# Fitting a nanobody to the helix and edge of an acylphosphatase

The surface covered by this nanobody consisted of a helix and the β-strands beside it, with a strip of hydrophobic side chains between them and mostly acidic residues around the rim. It belonged to an acylphosphatase from Chitinophagaceae.

Target sequence: MQKTVAITVRGKVQGVWFRRYTLEKAQQLLLTGTVRNTPDGDVAVVATGTEDQLADFIEWCWMGSPKSKVTSVTVEDKELQKFEGFEVVR

Starting nanobody: QVQLVESGGGLVQAGASLRLSCAASGSLSGYRVVVMGWYRQAPGKQRELVAAIAIKSGATNYADSVKGRFTISRDRAKNMVYLQMNSLKPEDTAVYYCNFFVLYHLRNKDSWGQGTQVTVSS

Backbone model:
Amino acid sequence: MQKTVAITVRGKVQGVWFRRYTLEKAQQLLLTGTVRNTPDGDVAVVATGTEDQLADFIEWCWMGSPKSKVTSVTVEDKELQKFEGFEVVR
Amino acid sequence: QVQLVESGGGLVQAGASLRLSCAASGSLSGYRVVVMGWYRQAPGKQRELVAAIAIKSGATNYADSVKGRFTISRDRAKNMVYLQMNSLKPEDTAVYYCNFFVLYHLRNKDSWGQGTQVTVSS
Repeated sequence: MQKTVAITVRGKVQGVWFRRYTLEKAQQLLLTGTVRNTPDGDVAVVATGTEDQLADFIEWCWMGSPKSKVTSVTVEDKELQKFEGFEVVR
Repeated sequence: QVQLVESGGGLVQAGASLRLSCAASGSLSGYRVVVMGWYRQAPGKQRELVAAIAIKSGATNYADSVKGRFTISRDRAKNMVYLQMNSLKPEDTAVYYCNFFVLYHLRNKDSWGQGTQVTVSS
């Protein structure tokens, strides 16, 4: 059963290749959706997949890219949204 | 529903070690524990992340100020998280809080403990 979540990752998460590593991880987990930097300095993800795939992805988000320093993650459920793949967006 | 209890704090001299423990009590039914962590708050400062551990993978994330001195670990079967604190410095003085990052219907529902005081004298 497919589900969609919005994830906000806070910390030192911009300028550290976070979105590129996010794309790689999402593809490994067969997720679709988007990742973007926010004006607030956060990383925002909208991801669609199974509950197990999403939980694994959220676990990864807490660890982040090698040079990142993740300090908090928030997750909200969303109405199901379908994507053709996973994209880094602006 | 999830209640967290920290233990292991106290007053120690600089250079000493302490081991903090945190246990969950109450029901975890319906919750998915994803990450366990330790935070600290010194007087007049904001609460800061000290260390986090991913439950499934075991991957860790440490604040720069504690890398090489502190080690986070977990016991998945007992839903416990530990913080081994070596080479303690006066700057480590704070209330230390345990946190479980849990998902309920894919929404995070963070659980926090009451805190345990760590005081490091010079």

All structures and binding effects described here were computed, and none was tested experimentally. Residues are numbered sequentially along each chain, without an antibody numbering scheme.

At the start, the nanobody's first two binding loops, CDR1 and CDR2, lay along the target helix from Asp52 to Met63. Its third loop, CDR3, covered the hydrophobic strip and hydrogen-bonded to the strand at target Val75. Each variant was made from the best nanobody so far, called the parent sequence, and compared with it.

## 1. A52V

Binder Ala52, in CDR2, only grazed target Met63. With valine there, predicted affinity increased, and A52V entered the parent sequence. The larger side chain rested against target Trp62, and this hydrophobic contact probably outweighed the loss of binder Asn61's hydrogen bonds to the target backbone.

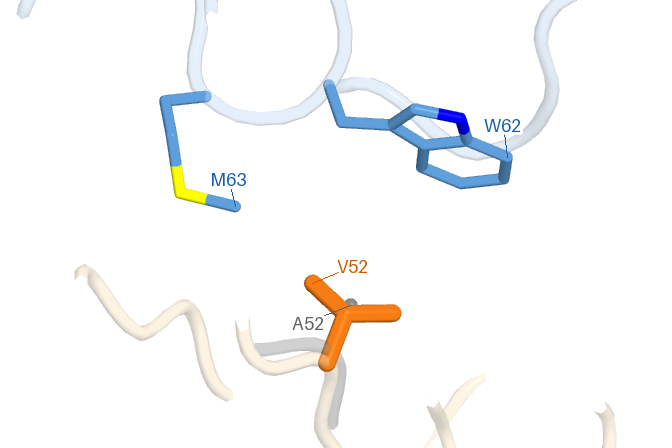
A52V beside target Trp62 and Met63, with the old side chain in gray, the new one in orange and target residues in blue. The close-ups each come from a single predicted structure, whose polar contacts are dashed; a bond that most other predictions lack is treated as absent in the text.

## 2. V35S, I55Y and F101N

Val35 in CDR1 touched target Trp62, Ile55 in CDR2 bonded through its backbone to target Glu59, and Phe101 in CDR3 covered target Ile58, Trp62 and Val73. Replacing all three was predicted to be neutral, so the parent sequence stayed. Asn101 reached only target Trp62, to which Ser35 formed a hydrogen bond. That bond and new packing against target Met63 may have offset the missing ring.

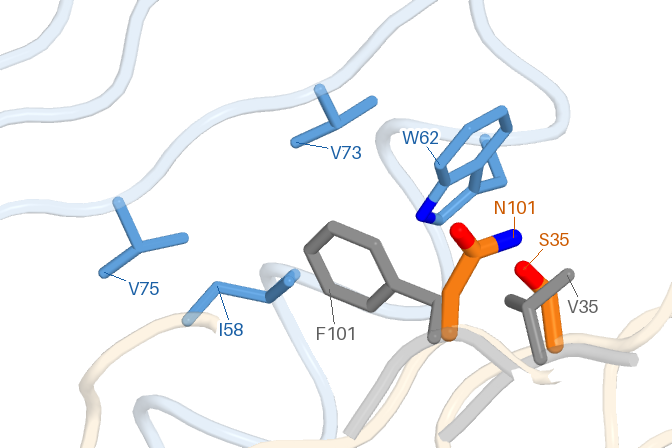
F101N and V35S with target Ile58, Trp62, Val73 and Val75.

## 3. L106I

Leu106 in CDR3 sat among target Lys3, Val5, Glu51 and Leu54. Its isomer, isoleucine, underperformed in silico and was dropped. It kept all these contacts except Lys3. Isoleucine branches closer to the backbone, a shape that may fit this site less comfortably.

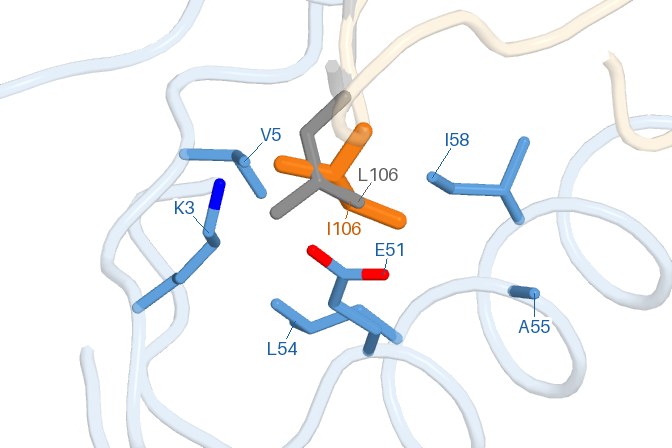
L106I among target Lys3, Val5, Glu51 and Leu54.

## 4. K56H, S57N and F101Y

In CDR2, Lys56 formed a salt bridge with target Asp56 and Ser57 hydrogen-bonded to target Glu59, while binder Phe101 lay on the hydrophobic strip. The triple variant was expected to be a weaker binder and was set aside. Tyr101 kept the ring's contacts and added a hydrogen bond to the backbone of target Val73. However, the salt bridge and serine's bonds disappeared, a plausible cost, although no single substitution could be blamed.

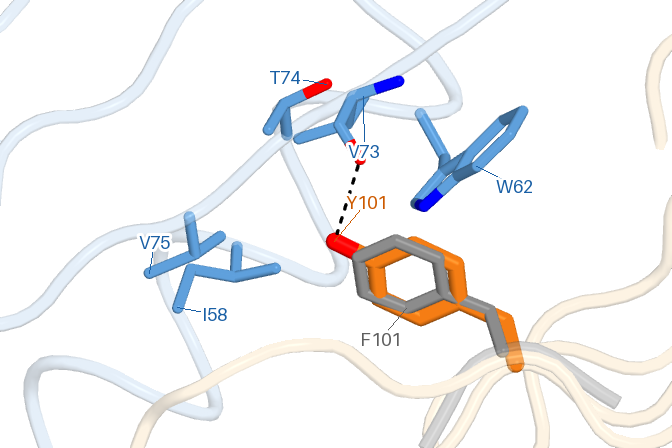
F101Y against target Ile58, Trp62 and Val73.

## 5. L103F

Leu103 in CDR3 nestled against target Ala55, Ile58 and Val75. Predicted affinity decreased with phenylalanine, so leucine stayed. The ring met target Glu51, Leu54 and Ile58, while binder Leu106 lost target Lys3 and Val5. The extra bulk seemed to intrude on its neighbor's space.

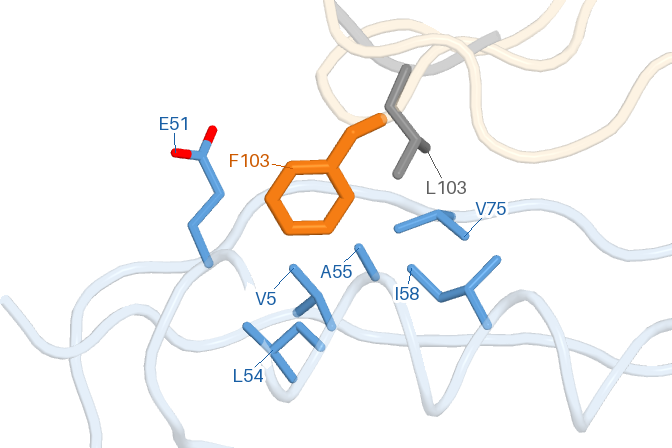
L103F near target Glu51, Leu54, Ala55, Ile58 and Val75.

## 6. A54H, N61L and F101W

In CDR2, Ala54 touched target Glu59 and Asn61 brushed target Trp62 and Met63, while binder Phe101 occupied the hydrophobic strip. This variant was far inferior by the score and was discarded. The nanobody adopted a different pose, with Trp101 against target Lys25, Gln28, Leu29 and Trp60. Together, the new side chains may have been too bulky for the original fit.

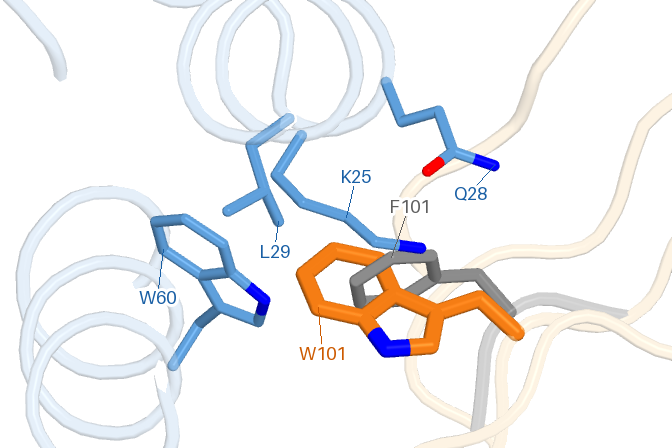
F101W with target Lys25, Gln28, Leu29 and Trp60, the old binder overlaid on the new pose.

## 7. T60D

Thr60 in CDR2 made only glancing contact with target Met63. Aspartate left predicted affinity about the same and was not adopted. It sat just as loosely beside that methionine, suggesting a position too peripheral for the added charge to matter.

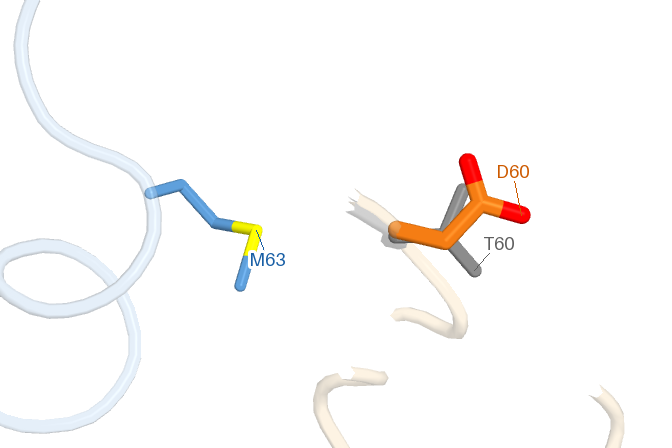
T60D next to target Met63.

## 8. R32H, I55Y and F101W

Arg32 in CDR1 paired with target Asp52 and touched target Ala55. Binder Ile55 bonded to target Glu59, and binder Phe101 covered the strip. The combination performed much like the parent sequence in silico and was not kept. Trp101 added contact with target Val75 and a hydrogen bond to the backbone of target Val73, but the salt bridge and Ile55's bond were gone. Gains and losses may have canceled.

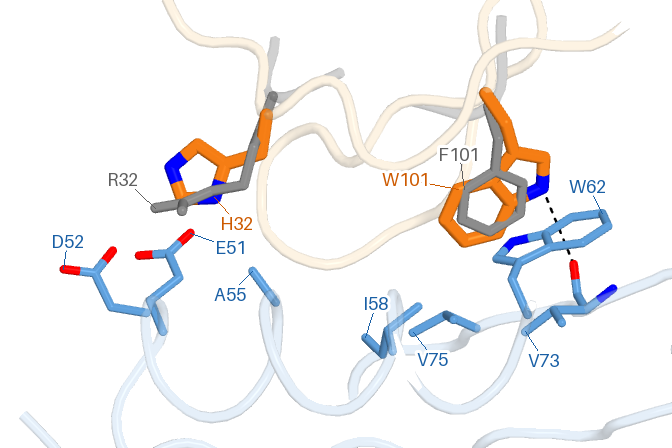
F101W and R32H with target Asp52, Ala55, Ile58, Trp62, Val73 and Val75.

## 9. V34Q

Val34 in CDR1 leaned on target Ile58 and Glu59. Glutamine was predicted to be neutral, and valine remained. The new side chain touched target Ala55 and hydrogen-bonded to its backbone, apparently a fair exchange for the old packing.

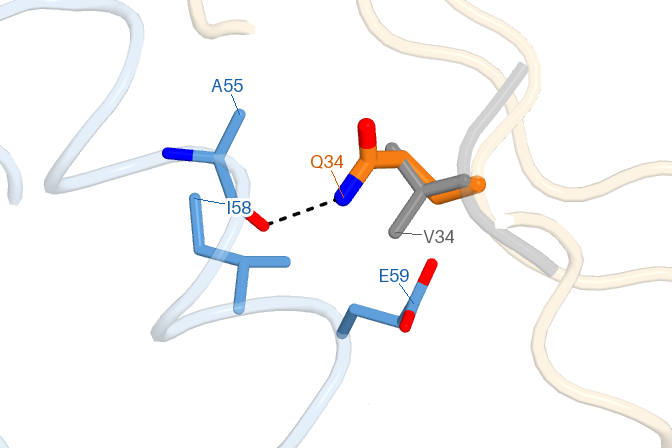
V34Q beside target Ala55, Ile58 and Glu59.

## 10. L28I, A54G and L106M

Leu28 in CDR1 had no consistent target contact, binder Ala54 touched target Glu59, and binder Leu106 met target Lys3, Val5, Glu51 and Leu54. The variant outperformed the parent sequence in silico, and all three substitutions were carried forward.

Ile28 still made no lasting contact, Gly54 skimmed the helix, and Met106 held target Val5, Glu51 and Leu54. Binder Asn61 regained its hydrogen bonds to the backbone of target Trp62 and Val70. Glycine may have let CDR2 settle, or flexible methionine may have fitted better, but their effects could not be separated.

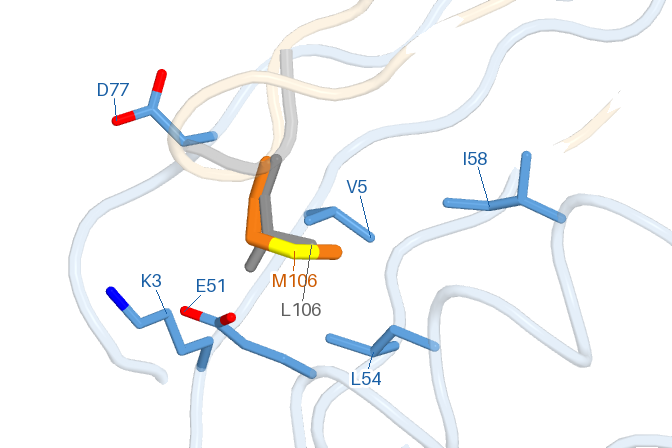
L106M among target Lys3, Val5, Glu51 and Leu54.

## 11. F101L

Binder Phe101 spanned target Ile58, Trp62 and Val73. Leucine was predicted to be deleterious and was rejected. It reached only Trp62, and binder Leu103 lost target Ala55. The smaller side chain probably could not bridge helix and strand, and unlike the earlier asparagine, it had no accompanying substitutions that might compensate.

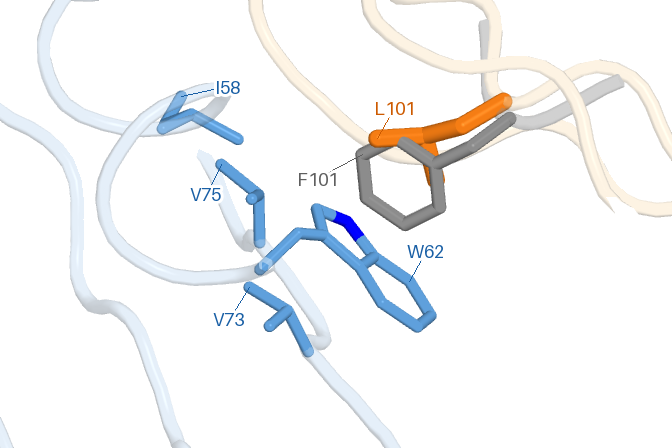
F101L with target Ile58, Trp62, Val73 and Val75.

## 12. I53K, F101L and M106L

Ile53 in CDR2 lightly touched target Met63, binder Phe101 spanned the strip, and binder Met106 met target Val5, Glu51 and Leu54. Predicted affinity decreased sharply, leaving the parent sequence in place. Neither Lys53 nor Leu106 held a stable contact, and Leu101 touched only target Trp62. Leucine had packed well at 106 before, so the combination probably loosened CDR3 as a whole.

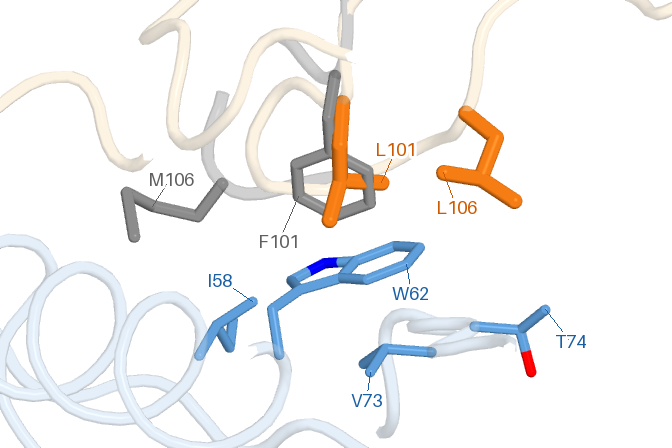
M106L and F101L with target Ile58, Trp62, Val73 and Thr74, the old binder overlaid on the new pose.

## 13. M106D

Binder Met106 lay against target Val5, Glu51 and Leu54. The aspartate variant was inferior by the score and went no further. Asp106 lost these contacts, and binder Phe101 and Leu103 gave up some of theirs. A short, negatively charged side chain was likely a poor match for two hydrophobic residues and a glutamate.

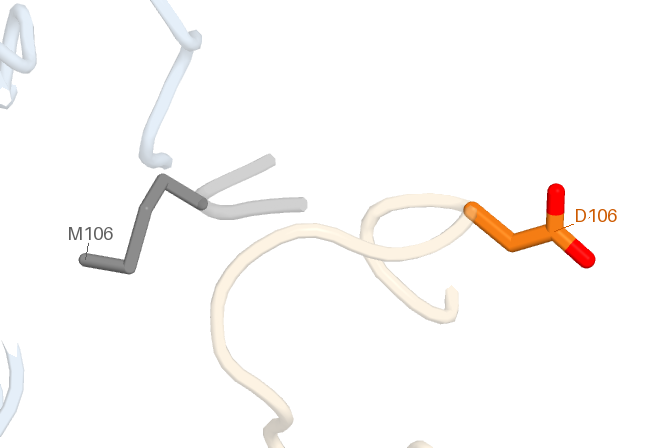
M106D with the old binder overlaid on the new pose and no target residue near enough to draw.

## 14. N108S

Asn108 in CDR3 touched target Thr74 and hydrogen-bonded to the backbone of target Val75 through both its backbone and its side chain. With serine, the nanobody was expected to be a stronger binder, and it became the parent sequence. Ser108 preserved these interactions and also packed against Val75, while binder framework residue Leu49 reached target Thr71. The shorter side chain may have allowed a snugger fit along the strand.

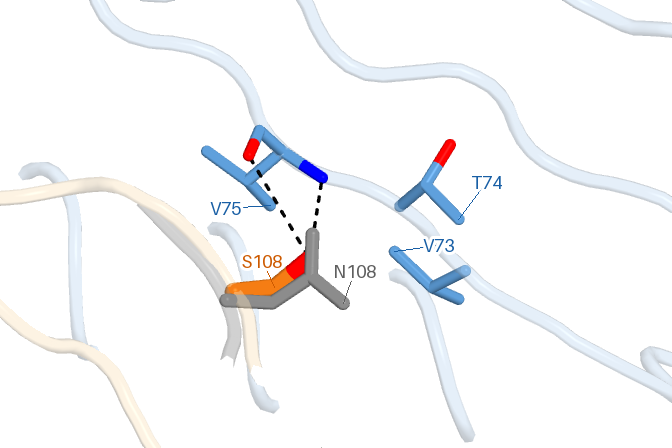
N108S alongside target Val73, Thr74 and Val75.

## 15. V35L

Binder Val35 now touched both target Glu59 and Trp62. Leucine was about equal by the score and was not retained. It kept only the Trp62 contact, suggesting that packing against Glu59 from here contributed little.

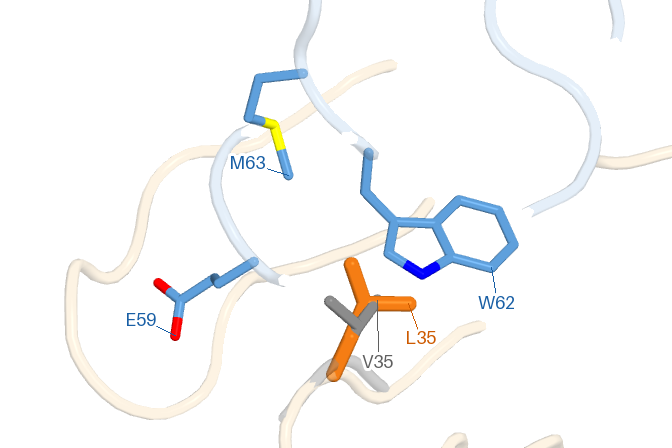
V35L near target Glu59, Trp62 and Met63.

## 16. S108D

Binder Ser108 lay against target Thr74 and Val75, hydrogen-bonding to the latter. Aspartate underperformed in silico, so serine stayed. The hydrogen bonds survived, but the packing against Val75 was absent, as it had been with asparagine. That close fit may matter, and another negative charge may also be unwelcome on an acidic surface.

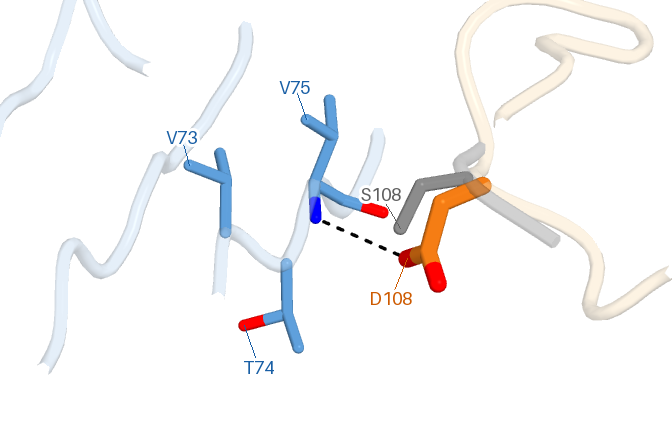
S108D alongside target Val73, Thr74 and Val75.

## 17. V34I

Binder Val34 rested on target Ile58 and Glu59. Predicted affinity hardly moved with isoleucine, and the parent sequence was unchanged. Ile34 additionally reached target Ala55, but binder Leu103 lost that same residue, so the packing was perhaps merely redistributed.

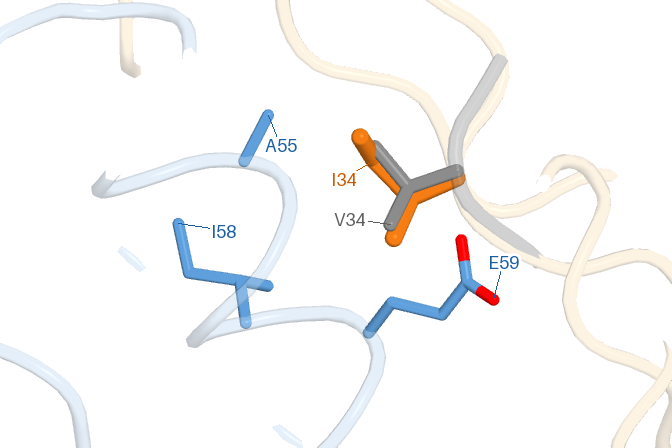
V34I beside target Ala55, Ile58 and Glu59.

## 18. V35I

Binder Val35 contacted target Glu59 and Trp62. Isoleucine was predicted to be neutral and was not taken up. It touched the same two residues, its extra carbon apparently adding little. Binder Arg107 lost its salt bridge to target Asp77 without evident net cost.

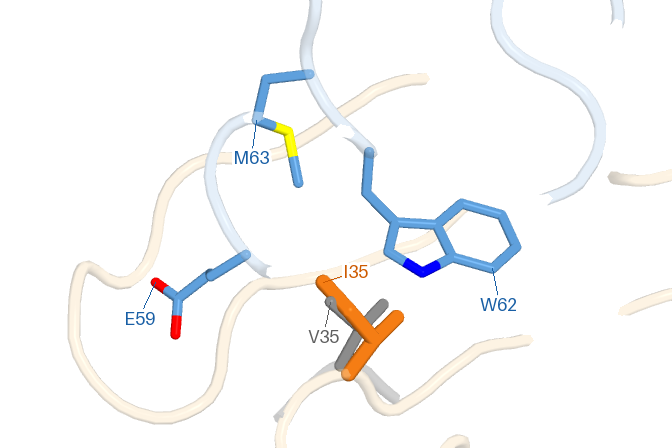
V35I near target Glu59, Trp62 and Met63.

## What this target wants from a binder

The best design was variant 14, carrying L28I, A52V, A54G, L106M and N108S. It was far superior to the starting nanobody by the score, and its interface was predicted with confidence.

Final sequence: QVQLVESGGGLVQAGASLRLSCAASGSISGYRVVVMGWYRQAPGKQRELVAVIGIKSGATNYADSVKGRFTISRDRAKNMVYLQMNSLKPEDTAVYYCNFFVLYHMRSKDSWGQGTQVTVSS

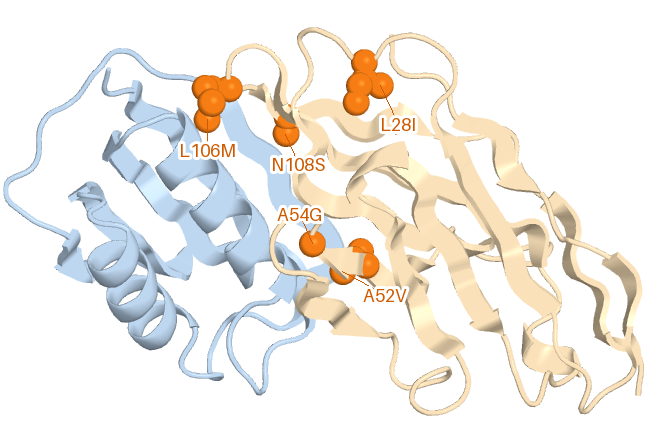
The final complex, with the target in pale blue, the binder in pale orange and side chains that differ from the start as orange spheres.

The predictions favored a hydrophobic CDR3 surface joining the target's helix and strands. That meant phenylalanine at binder position 101 over target Ile58, Trp62 and Val73, leucine at 103, and methionine or leucine at 106 against target Val5 and Leu54. At binder position 108, they preferred a small serine that both bonded to and packed against target Val75.

Along the helix, valine at binder position 52 was favored for reaching target Trp62, while glycine at 54 was supported only as part of a combination. The best model also kept polar partners for the acidic rim: binder Arg32, Lys56, Ser57 and Arg107 met target Asp52, Asp56, Glu59 and Asp77, respectively, though none was varied alone. Binder positions 34, 35 and 60 tolerated the changes tried without benefit.

The predictions argued against aspartate at binder position 106 or 108, isoleucine at 106, phenylalanine at 103 and leucine at 101. On this hydrophobic strip, a side chain's shape and reach appeared to matter as well as its polarity.